The target is a YCII-related domain-containing protein.

Target sequence: MFVLELSYTAPLEAVDALLPDHVAWLDGLYEQGVFLASGRKEPREGGVILAVAGDRARIEEITAGDPFVRAGVCAYRVTEFVATKTAPGLERYRETLG

Starting antibody Fv, numbered sequentially along each chain: VH: EVQLVQSGPEVKKPGASIKVSCRASGYTSTNSFITWVRQAPGQGLEWMGWILMLKGIFNSAQKFQGRVTMTTDTSTSTAYMEVRSLRSDDTAVYYCARRVVTSYPDGLKEYWGQGTLVTVSS VL: DIVMTQSPLSLPVTLGQPASISCRSSRGASSGSSSTRLNWFQQRPGQSPRRLIHNVSNRLSGVPDRFSGSGSRTDFTLKISRVEAEDVGVYYCMQDGRKYSTFGQGTKVEIK

In silico complex, binder last:
Amino acid sequence: MFVLELSYTAPLEAVDALLPDHVAWLDGLYEQGVFLASGRKEPREGGVILAVAGDRARIEEITAGDPFVRAGVCAYRVTEFVATKTAPGLERYRETLG
Amino acid sequence: EVQLVQSGPEVKKPGASIKVSCRASGYTSTNSFITWVRQAPGQGLEWMGWILMLKGIFNSAQKFQGRVTMTTDTSTSTAYMEVRSLRSDDTAVYYCARRVVTSYPDGLKEYWGQGTLVTVSS
Amino acid sequence: DIVMTQSPLSLPVTLGQPASISCRSSRGASSGSSSTRLNWFQQRPGQSPRRLIHNVSNRLSGVPDRFSGSGSRTDFTLKISRVEAEDVGVYYCMQDGRKYSTFGQGTKVEIK
Repeated sequence: MFVLELSYTAPLEAVDALLPDHVAWLDGLYEQGVFLASGRKEPREGGVILAVAGDRARIEEITAGDPFVRAGVCAYRVTEFVATKTAPGLERYRETLG
Repeated sequence: EVQLVQSGPEVKKPGASIKVSCRASGYTSTNSFITWVRQAPGQGLEWMGWILMLKGIFNSAQKFQGRVTMTTDTSTSTAYMEVRSLRSDDTAVYYCARRVVTSYPDGLKEYWGQGTLVTVSS
Repeated sequence: DIVMTQSPLSLPVTLGQPASISCRSSRGASSGSSSTRLNWFQQRPGQSPRRLIHNVSNRLSGVPDRFSGSGSRTDFTLKISRVEAEDVGVYYCMQDGRKYSTFGQGTKVEIK
């Protein structure tokens, strides 16, 4: 499982101008079952995405396709973790240590 | 290697307009965020605005609104910045800059054009 | 617009010694309660500007680690831990956390 931390690298107004394209990209990855949850950081310095499918190479390819990244207004930091515990109702995402 | 090549120096009369070009070569990117900055002789840097190349959406500093237009030609990877109704205090070197982000924080680079001297005199 | 005020405006330094440049904004550089969107630029004599630091403390690719940025809200600092001959030039702070970005007036660094 992956935490995708998005940081803004350009003025917020430039980020906001691309927000509809970014949301369309997010919707596509939710539809594919890759993304589970996402949101804006507080304070507004970026966002966070929880990815539940793929390996690191695929996740990095996916983030490179984000309209924010393609335009040079944001950057990602990808953290991989093993989700050994989940909330009730999310057991299908639980992982085991090998 | 990314290079930003700007149009050559120009001399203009007050009331005329100038259109400065900024072309990316080498490492290609038609989807860039382009910043425009100017510097009057012997003075500091002044932010003019930015343009998103793919969307053609731009913003300019409040003092330039109404007389600055920024445009792009994605087929040639070129950004343009036009200043209308030129005054003598628009005499400056005009720079473009482009940011490339491949990873955070270590993959952030920024490239600058060589600058374009625009002289406004009667 | 947010006014960015640098201090000092002229900074004579000795090779190998540390240098420090201050930047103060007239208001918080972003609308949030966090660290501001504060950047540092270098312009060597006769050259185009170069961004050194973005978002207070993050060095751009290829910027030597002797450059460091710090600060919050309205008060920011660029430090050079050991000045080298190639560090001569003018240094600018710039905020891009509001609708209109603004530069400081610049600090000229010279070897004495």

All structures and binding effects described here are computed, not measured.

## Variant 1

VH Ser32Asn, Ile57Asn and Arg99Glu move predicted binding downward. In the starting design, Ser32 grazes target Ala71, Ile57 rests on Ala17, and Arg99 in CDR-H3 hydrogen-bonds to the Thr9 backbone. The variant cannot be placed on the target with confidence, so its contacts offer no explanation. The starting design remains the baseline.

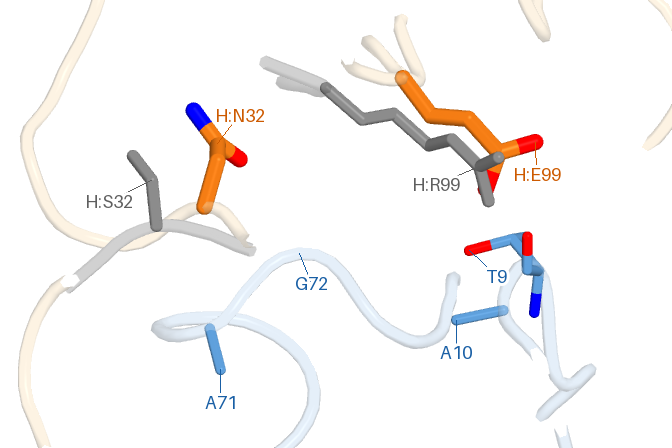
VH Arg99Glu and Ser32Asn near target Thr9, Ala10, Ala71 and Gly72, with old side chains gray, new ones orange and target residues blue. In every panel, a dashed line is a polar contact in that particular model; only those that persist from model to model count as bonds in the text.

## Variant 2

VL Asp96Ile is worth a look, because it greatly improves predicted binding. In CDR-L3, the aspartate meets only target Pro11, while isoleucine lies along Thr9, Ala10 and Pro11. This uncharged loop probably suits a hydrocarbon side chain better than a carboxylate, which is costly to strip of water. VH Arg99 also gains a hydrogen bond to target Thr9. The swap joins the baseline.

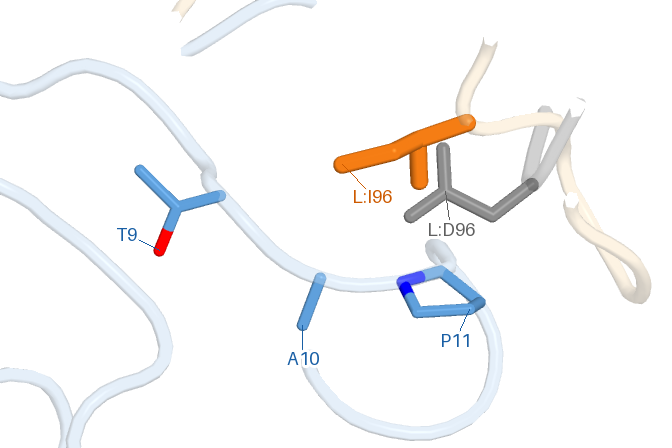
VL Asp96Ile beside target Thr9, Ala10 and Pro11.

## Variant 3

VH Ser103Val, compared with the baseline, is predicted to leave affinity about the same. This CDR-H3 position trades contact with target Glu60 for a light touch on Thr63 and Tyr76, while VH Tyr104 reaches target Val78. The changes may simply offset each other, and the baseline stands.

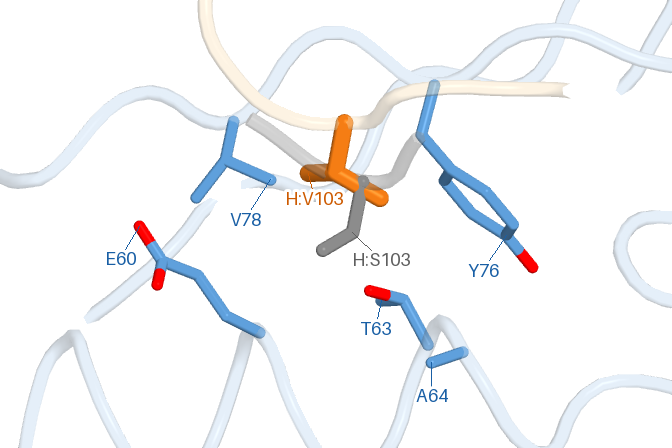
VH Ser103Val among target Glu60, Thr63, Ala64, Tyr76 and Val78.

## Variant 4

With VH Val101Pro, VH Ser103Val and VL Arg98Ser, the modelled association seems to improve greatly. Position 101 shifts from target Val69 and Gly72 to Arg70, and Val103 adds Ala64 to the Glu60 contact. VH Tyr104 settles on the target strand from Tyr76 to Val78.

VL Ser98 keeps the backbone hydrogen bonds to target Leu12 and Glu13. It gives up a salt bridge to Asp16 but no longer holds a positive charge near Arg44. Relieved repulsion and a stiffer CDR-H3 are both plausible contributors, though neither is isolated. All three swaps carry forward.

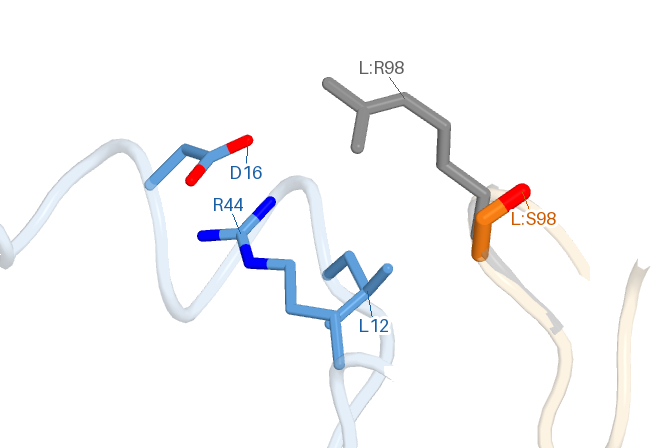
VL Arg98Ser near target Leu12, Asp16 and Arg44.

## Variant 5

For VH Asn31Leu, VL Gly97Trp and VL Lys99His, the direction of predicted binding is sharply downward. Leu31 loses the asparagine's contact with target Ala71, and His99 meets Glu13 as lysine does. Trp97, for all its bulk, still only grazes target Pro11 and Leu12, and neighboring VL Ser98 stops packing against Leu12. CDR-L3 may need glycine's flexibility, but the swaps cannot be separated. None is kept.

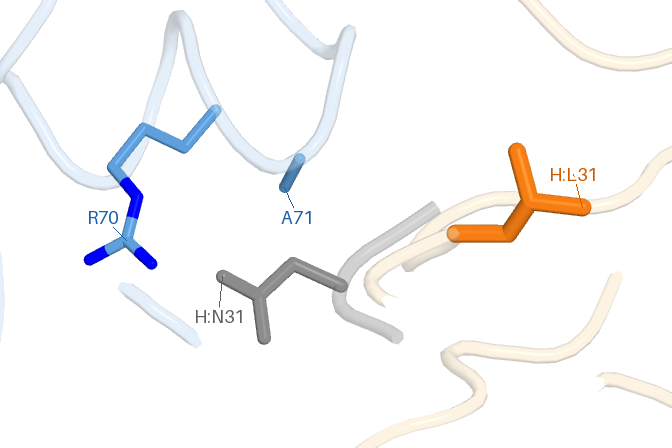
VH Asn31Leu near target Arg70 and Ala71.

## Variant 6

VH Ile57Val, VH Arg99Asn and VL Ile96Thr merit a look, because together they severely impair predicted binding. Position 57 touches target Ala17 lightly either way. The shorter Asn99 holds on to target Gly72 but loses the hydrogen bonds to Thr9, and Thr96 only skims Ala10 and Pro11, where isoleucine packs. A looser grip on that loop from both chains is the likely cost. The baseline is unchanged.

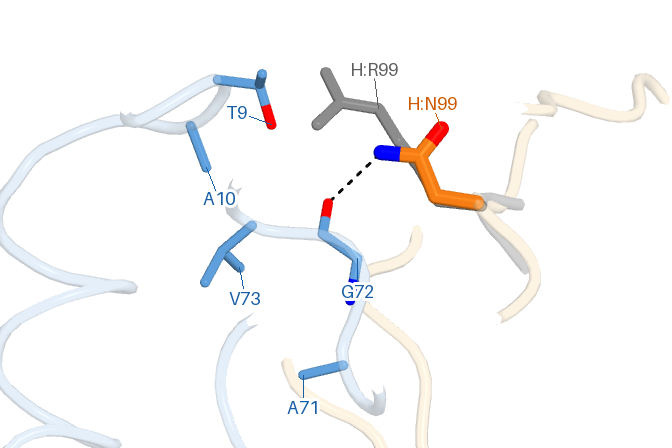
VH Arg99Asn with target Thr9, Ala10 and Ala71 to Val73.

## Variant 7

VH Ser29Gly, VH Leu108Phe and VL Arg37Lys are predicted to reduce affinity relative to the baseline. Gly29 drops a faint contact with target Arg70, while Phe108 gains one with Thr9. In CDR-L1, Arg37 lies against target Tyr8 and Leu12 and hydrogen-bonds to the Ala10 backbone; lysine merely brushes them. VL Asn55 also loses its bond to the Tyr8 backbone. These lost bonds may explain the decline, and the swaps are set aside.

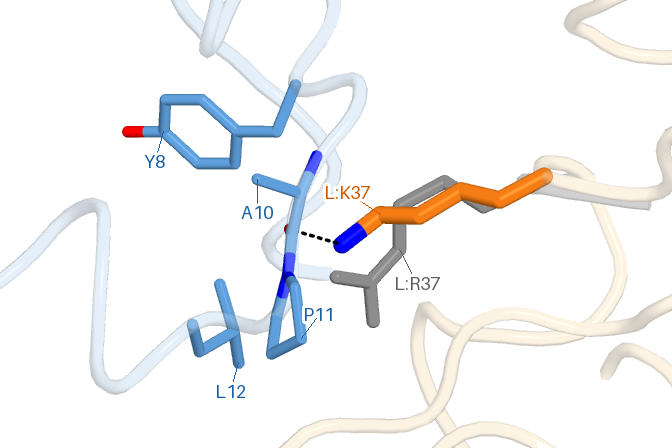
VL Arg37Lys beside target Tyr8, Ala10, Pro11 and Leu12.

## Variant 8

With VH Ser32Ala, the computed association seems to hold. Both small side chains in CDR-H1 only graze target Ala71, suggesting that the hydroxyl contributes little. The baseline keeps serine.

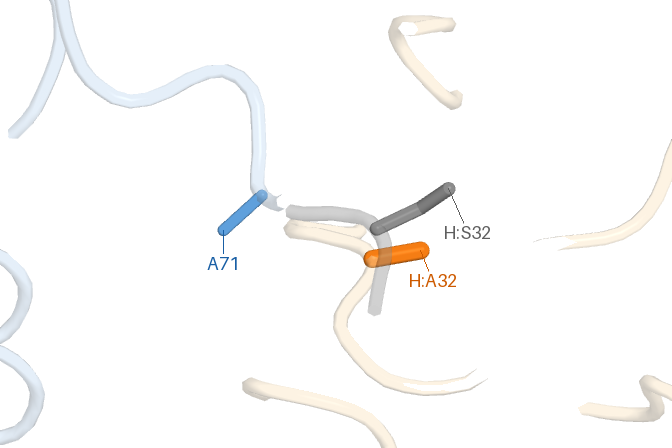
VH Ser32Ala next to target Ala71.

## Variant 9

VH Asn31His, VH Phe33Lys and VL Thr36Asn send predicted binding steeply downward. Position 31 moves from target Ala71 to Arg70, and Asn36 preserves threonine's hydrogen bond to Glu45. Phe33 covers a nonpolar patch of target Ala10, Pro11, Ala14 and Val73. Lysine keeps the backbone bond to Ala71 but loses Pro11 and Ala14. A charged chain on this patch is the likeliest problem, though it is not tested alone. The baseline stays.

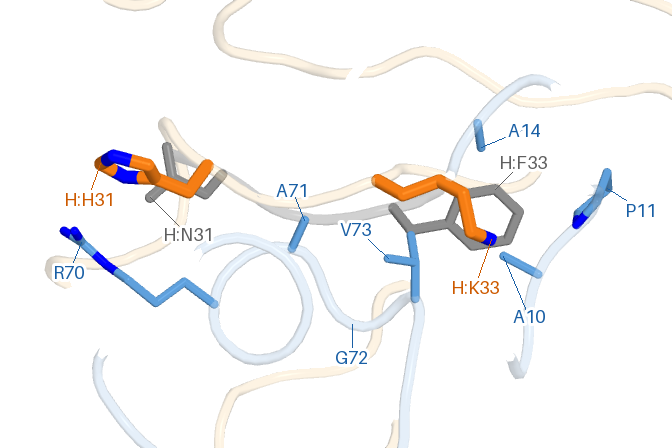
VH Phe33Lys and Asn31His with target Ala10, Pro11, Ala14 and Arg70 to Val73.

## Variant 10

VH Tyr104His deserves a look, because it impairs predicted binding. Tyrosine lies across target Tyr76, Arg77 and Val78, whereas histidine leaves that strand and just reaches Glu60. The smaller, more polar ring probably cannot cover the same surface, and a new contact between VH Pro105 and target Tyr76 does not make up for it. Tyrosine is retained.

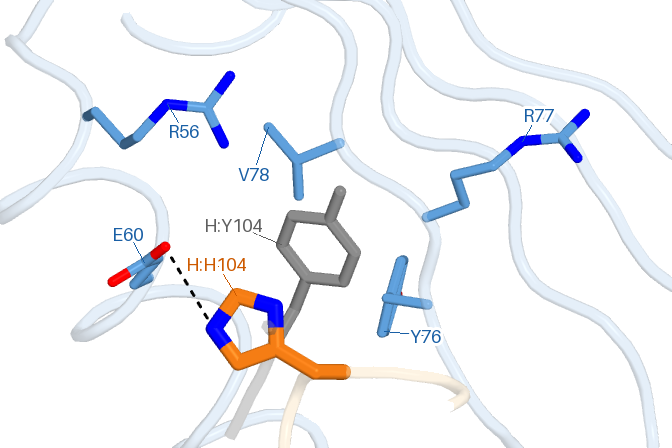
VH Tyr104His near target Arg56, Glu60 and Tyr76 to Val78.

## Variant 11

VH Arg99Lys is expected to cut affinity far below the baseline. Arginine links two target loops by hydrogen-bonding to the Thr9 side chain and the backbones of Thr9 and Gly72. Of these bonds, lysine keeps only the one to the Thr9 backbone. Since the charge is conserved, the position appears to need the broad guanidinium group, which donates in several directions at once. Arginine stays.

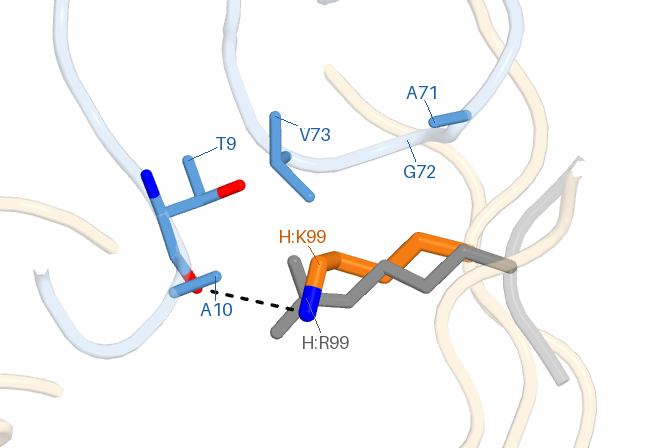
VH Arg99Lys with target Thr9, Ala10 and Ala71 to Val73.

## Variant 12

With VH Phe33Leu, VH Arg99His and VL Ser34Gln, the modelled association seems to deteriorate. Leu33 is nonpolar but covers only Val73 of the target patch under phenylalanine. His99 bonds to the target Gly72 backbone and misses Thr9, while position 34 stays marginal near Glu45. Either VH swap could account for the loss, and nothing carries forward.

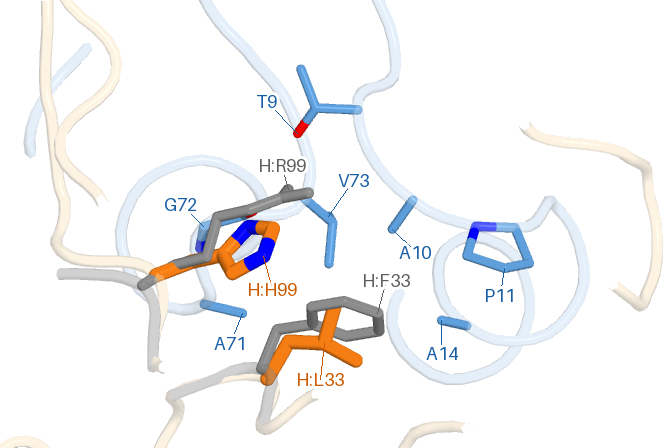
VH Phe33Leu and Arg99His with target Thr9 to Pro11, Ala14 and Ala71 to Val73.

## Variant 13

For VH Pro105Ile, VL Ala29Leu and VL Ser33Asn, predicted binding moves upward. Proline barely reaches target Glu60, but isoleucine lies along Ala75, Tyr76 and Arg77. It forms a backbone hydrogen bond with Tyr76, as VH Val103 now does too. Replacing proline frees a backbone NH, which may help CDR-H3 pair with this strand.

Neither VL position contacts the target steadily before or after, yet nearby Ser30 gains a hydrogen bond to target Glu45, so they may help indirectly. The gain comes despite VH Arg99 losing its bond to the Thr9 backbone. All three swaps enter the baseline.

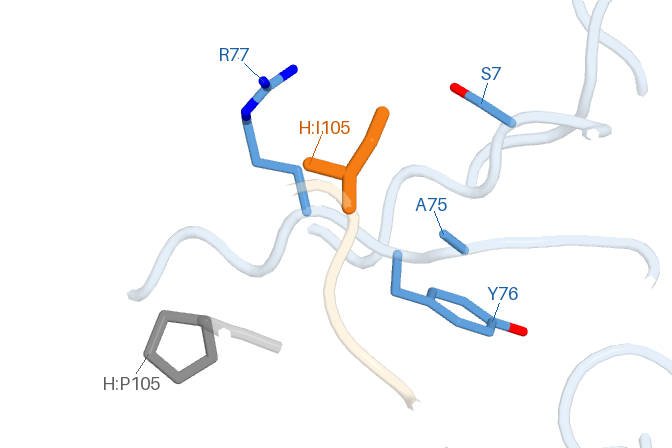
VH Pro105Ile near target Ser7 and Ala75 to Arg77, with the old binder laid onto the new pose.

## Variant 14

VH Ile105Asp, VL Arg37Trp and VL Asn55Gln are worth a look, because they greatly weaken predicted binding. Asp105 loses the packing along the target strand and the backbone bond to Tyr76. Trp37 meets target Tyr8 and Glu45 but lacks arginine's bond to the Ala10 backbone, and the longer Gln55 in CDR-L2 loses the bond to the Tyr8 backbone. Each swap removes a likely anchor, so none can be singled out. The baseline holds.

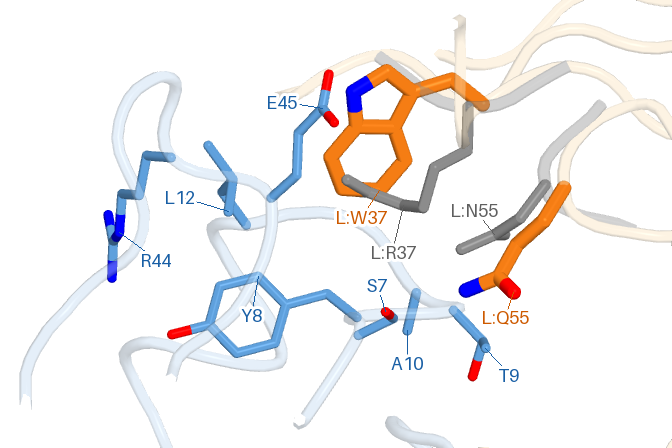
VL Arg37Trp and Asn55Gln with target Ser7 to Ala10, Leu12, Arg44 and Glu45.

## Variant 15

VH Asn31Asp, VH Arg99Thr and VL Ser34Asp, compared with the baseline, are predicted to reduce affinity. Position 31 still meets target Ala71, and position 34 has no steady contact either way. Thr99 only grazes target Gly72, giving up arginine's hydrogen bonds to Thr9 and the Gly72 and Cys74 backbones. That is the probable cause, although the added negative charges may contribute. The swaps are dropped.

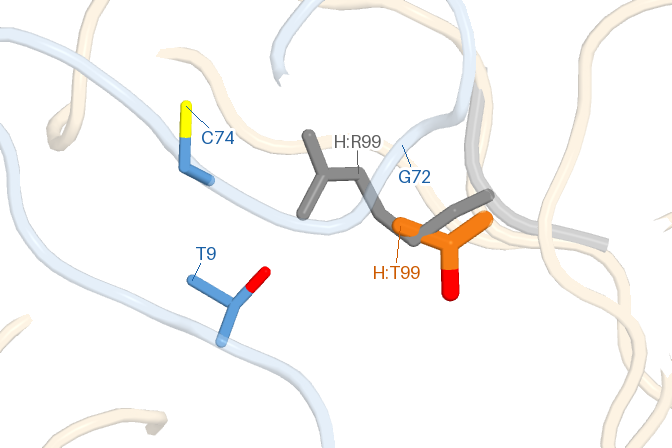
VH Arg99Thr with target Thr9, Gly72 and Cys74.

## What the predictions favor

The best design is variant 13, with a confidently modelled interface and far better predicted binding than the start. It carries VH Val101Pro, Ser103Val and Pro105Ile, and VL Ala29Leu, Ser33Asn, Asp96Ile and Arg98Ser.

Final sequence: VH: EVQLVQSGPEVKKPGASIKVSCRASGYTSTNSFITWVRQAPGQGLEWMGWILMLKGIFNSAQKFQGRVTMTTDTSTSTAYMEVRSLRSDDTAVYYCARRVPTVYIDGLKEYWGQGTLVTVSS VL: DIVMTQSPLSLPVTLGQPASISCRSSRGLSSGNSSTRLNWFQQRPGQSPRRLIHNVSNRLSGVPDRFSGSGSRTDFTLKISRVEAEDVGVYYCMQIGSKYSTFGQGTKVEIK

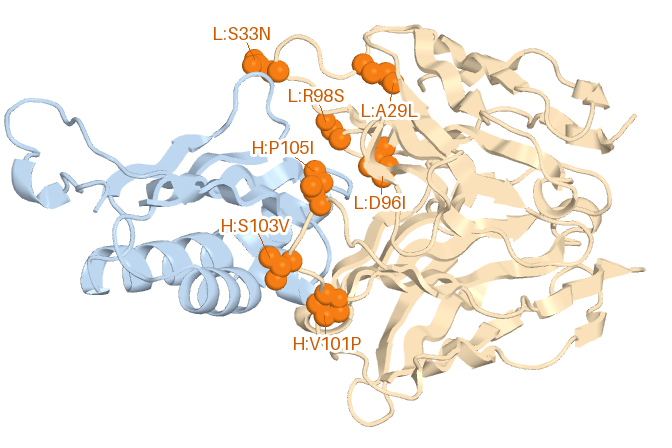
The final complex, with the target pale blue, the binder pale orange and side chains that differ from the start as orange spheres.

The predictions favor nonpolar cover over target Ala10 and Pro11, from isoleucine at VL 96 and phenylalanine at VH 33. Around that patch they favor well-placed hydrogen-bond partners: VH Arg99 for target Thr9, Gly72 and Cys74, and VL Arg37 and Asn55 for the Ala10 and Tyr8 backbones. Along the target strand from Ala75 to Val78, they favor VH Val103, Tyr104 and Ile105, which combine packing with backbone pairing. Single swaps support VL Ile96, VH Arg99 and VH Tyr104; the other preferences rest on grouped changes.

The predictions argue against charged side chains at VL 96, VH 33 and VH 105, and against histidine at VH 104. Above all, they disfavor replacing VH Arg99, even with lysine.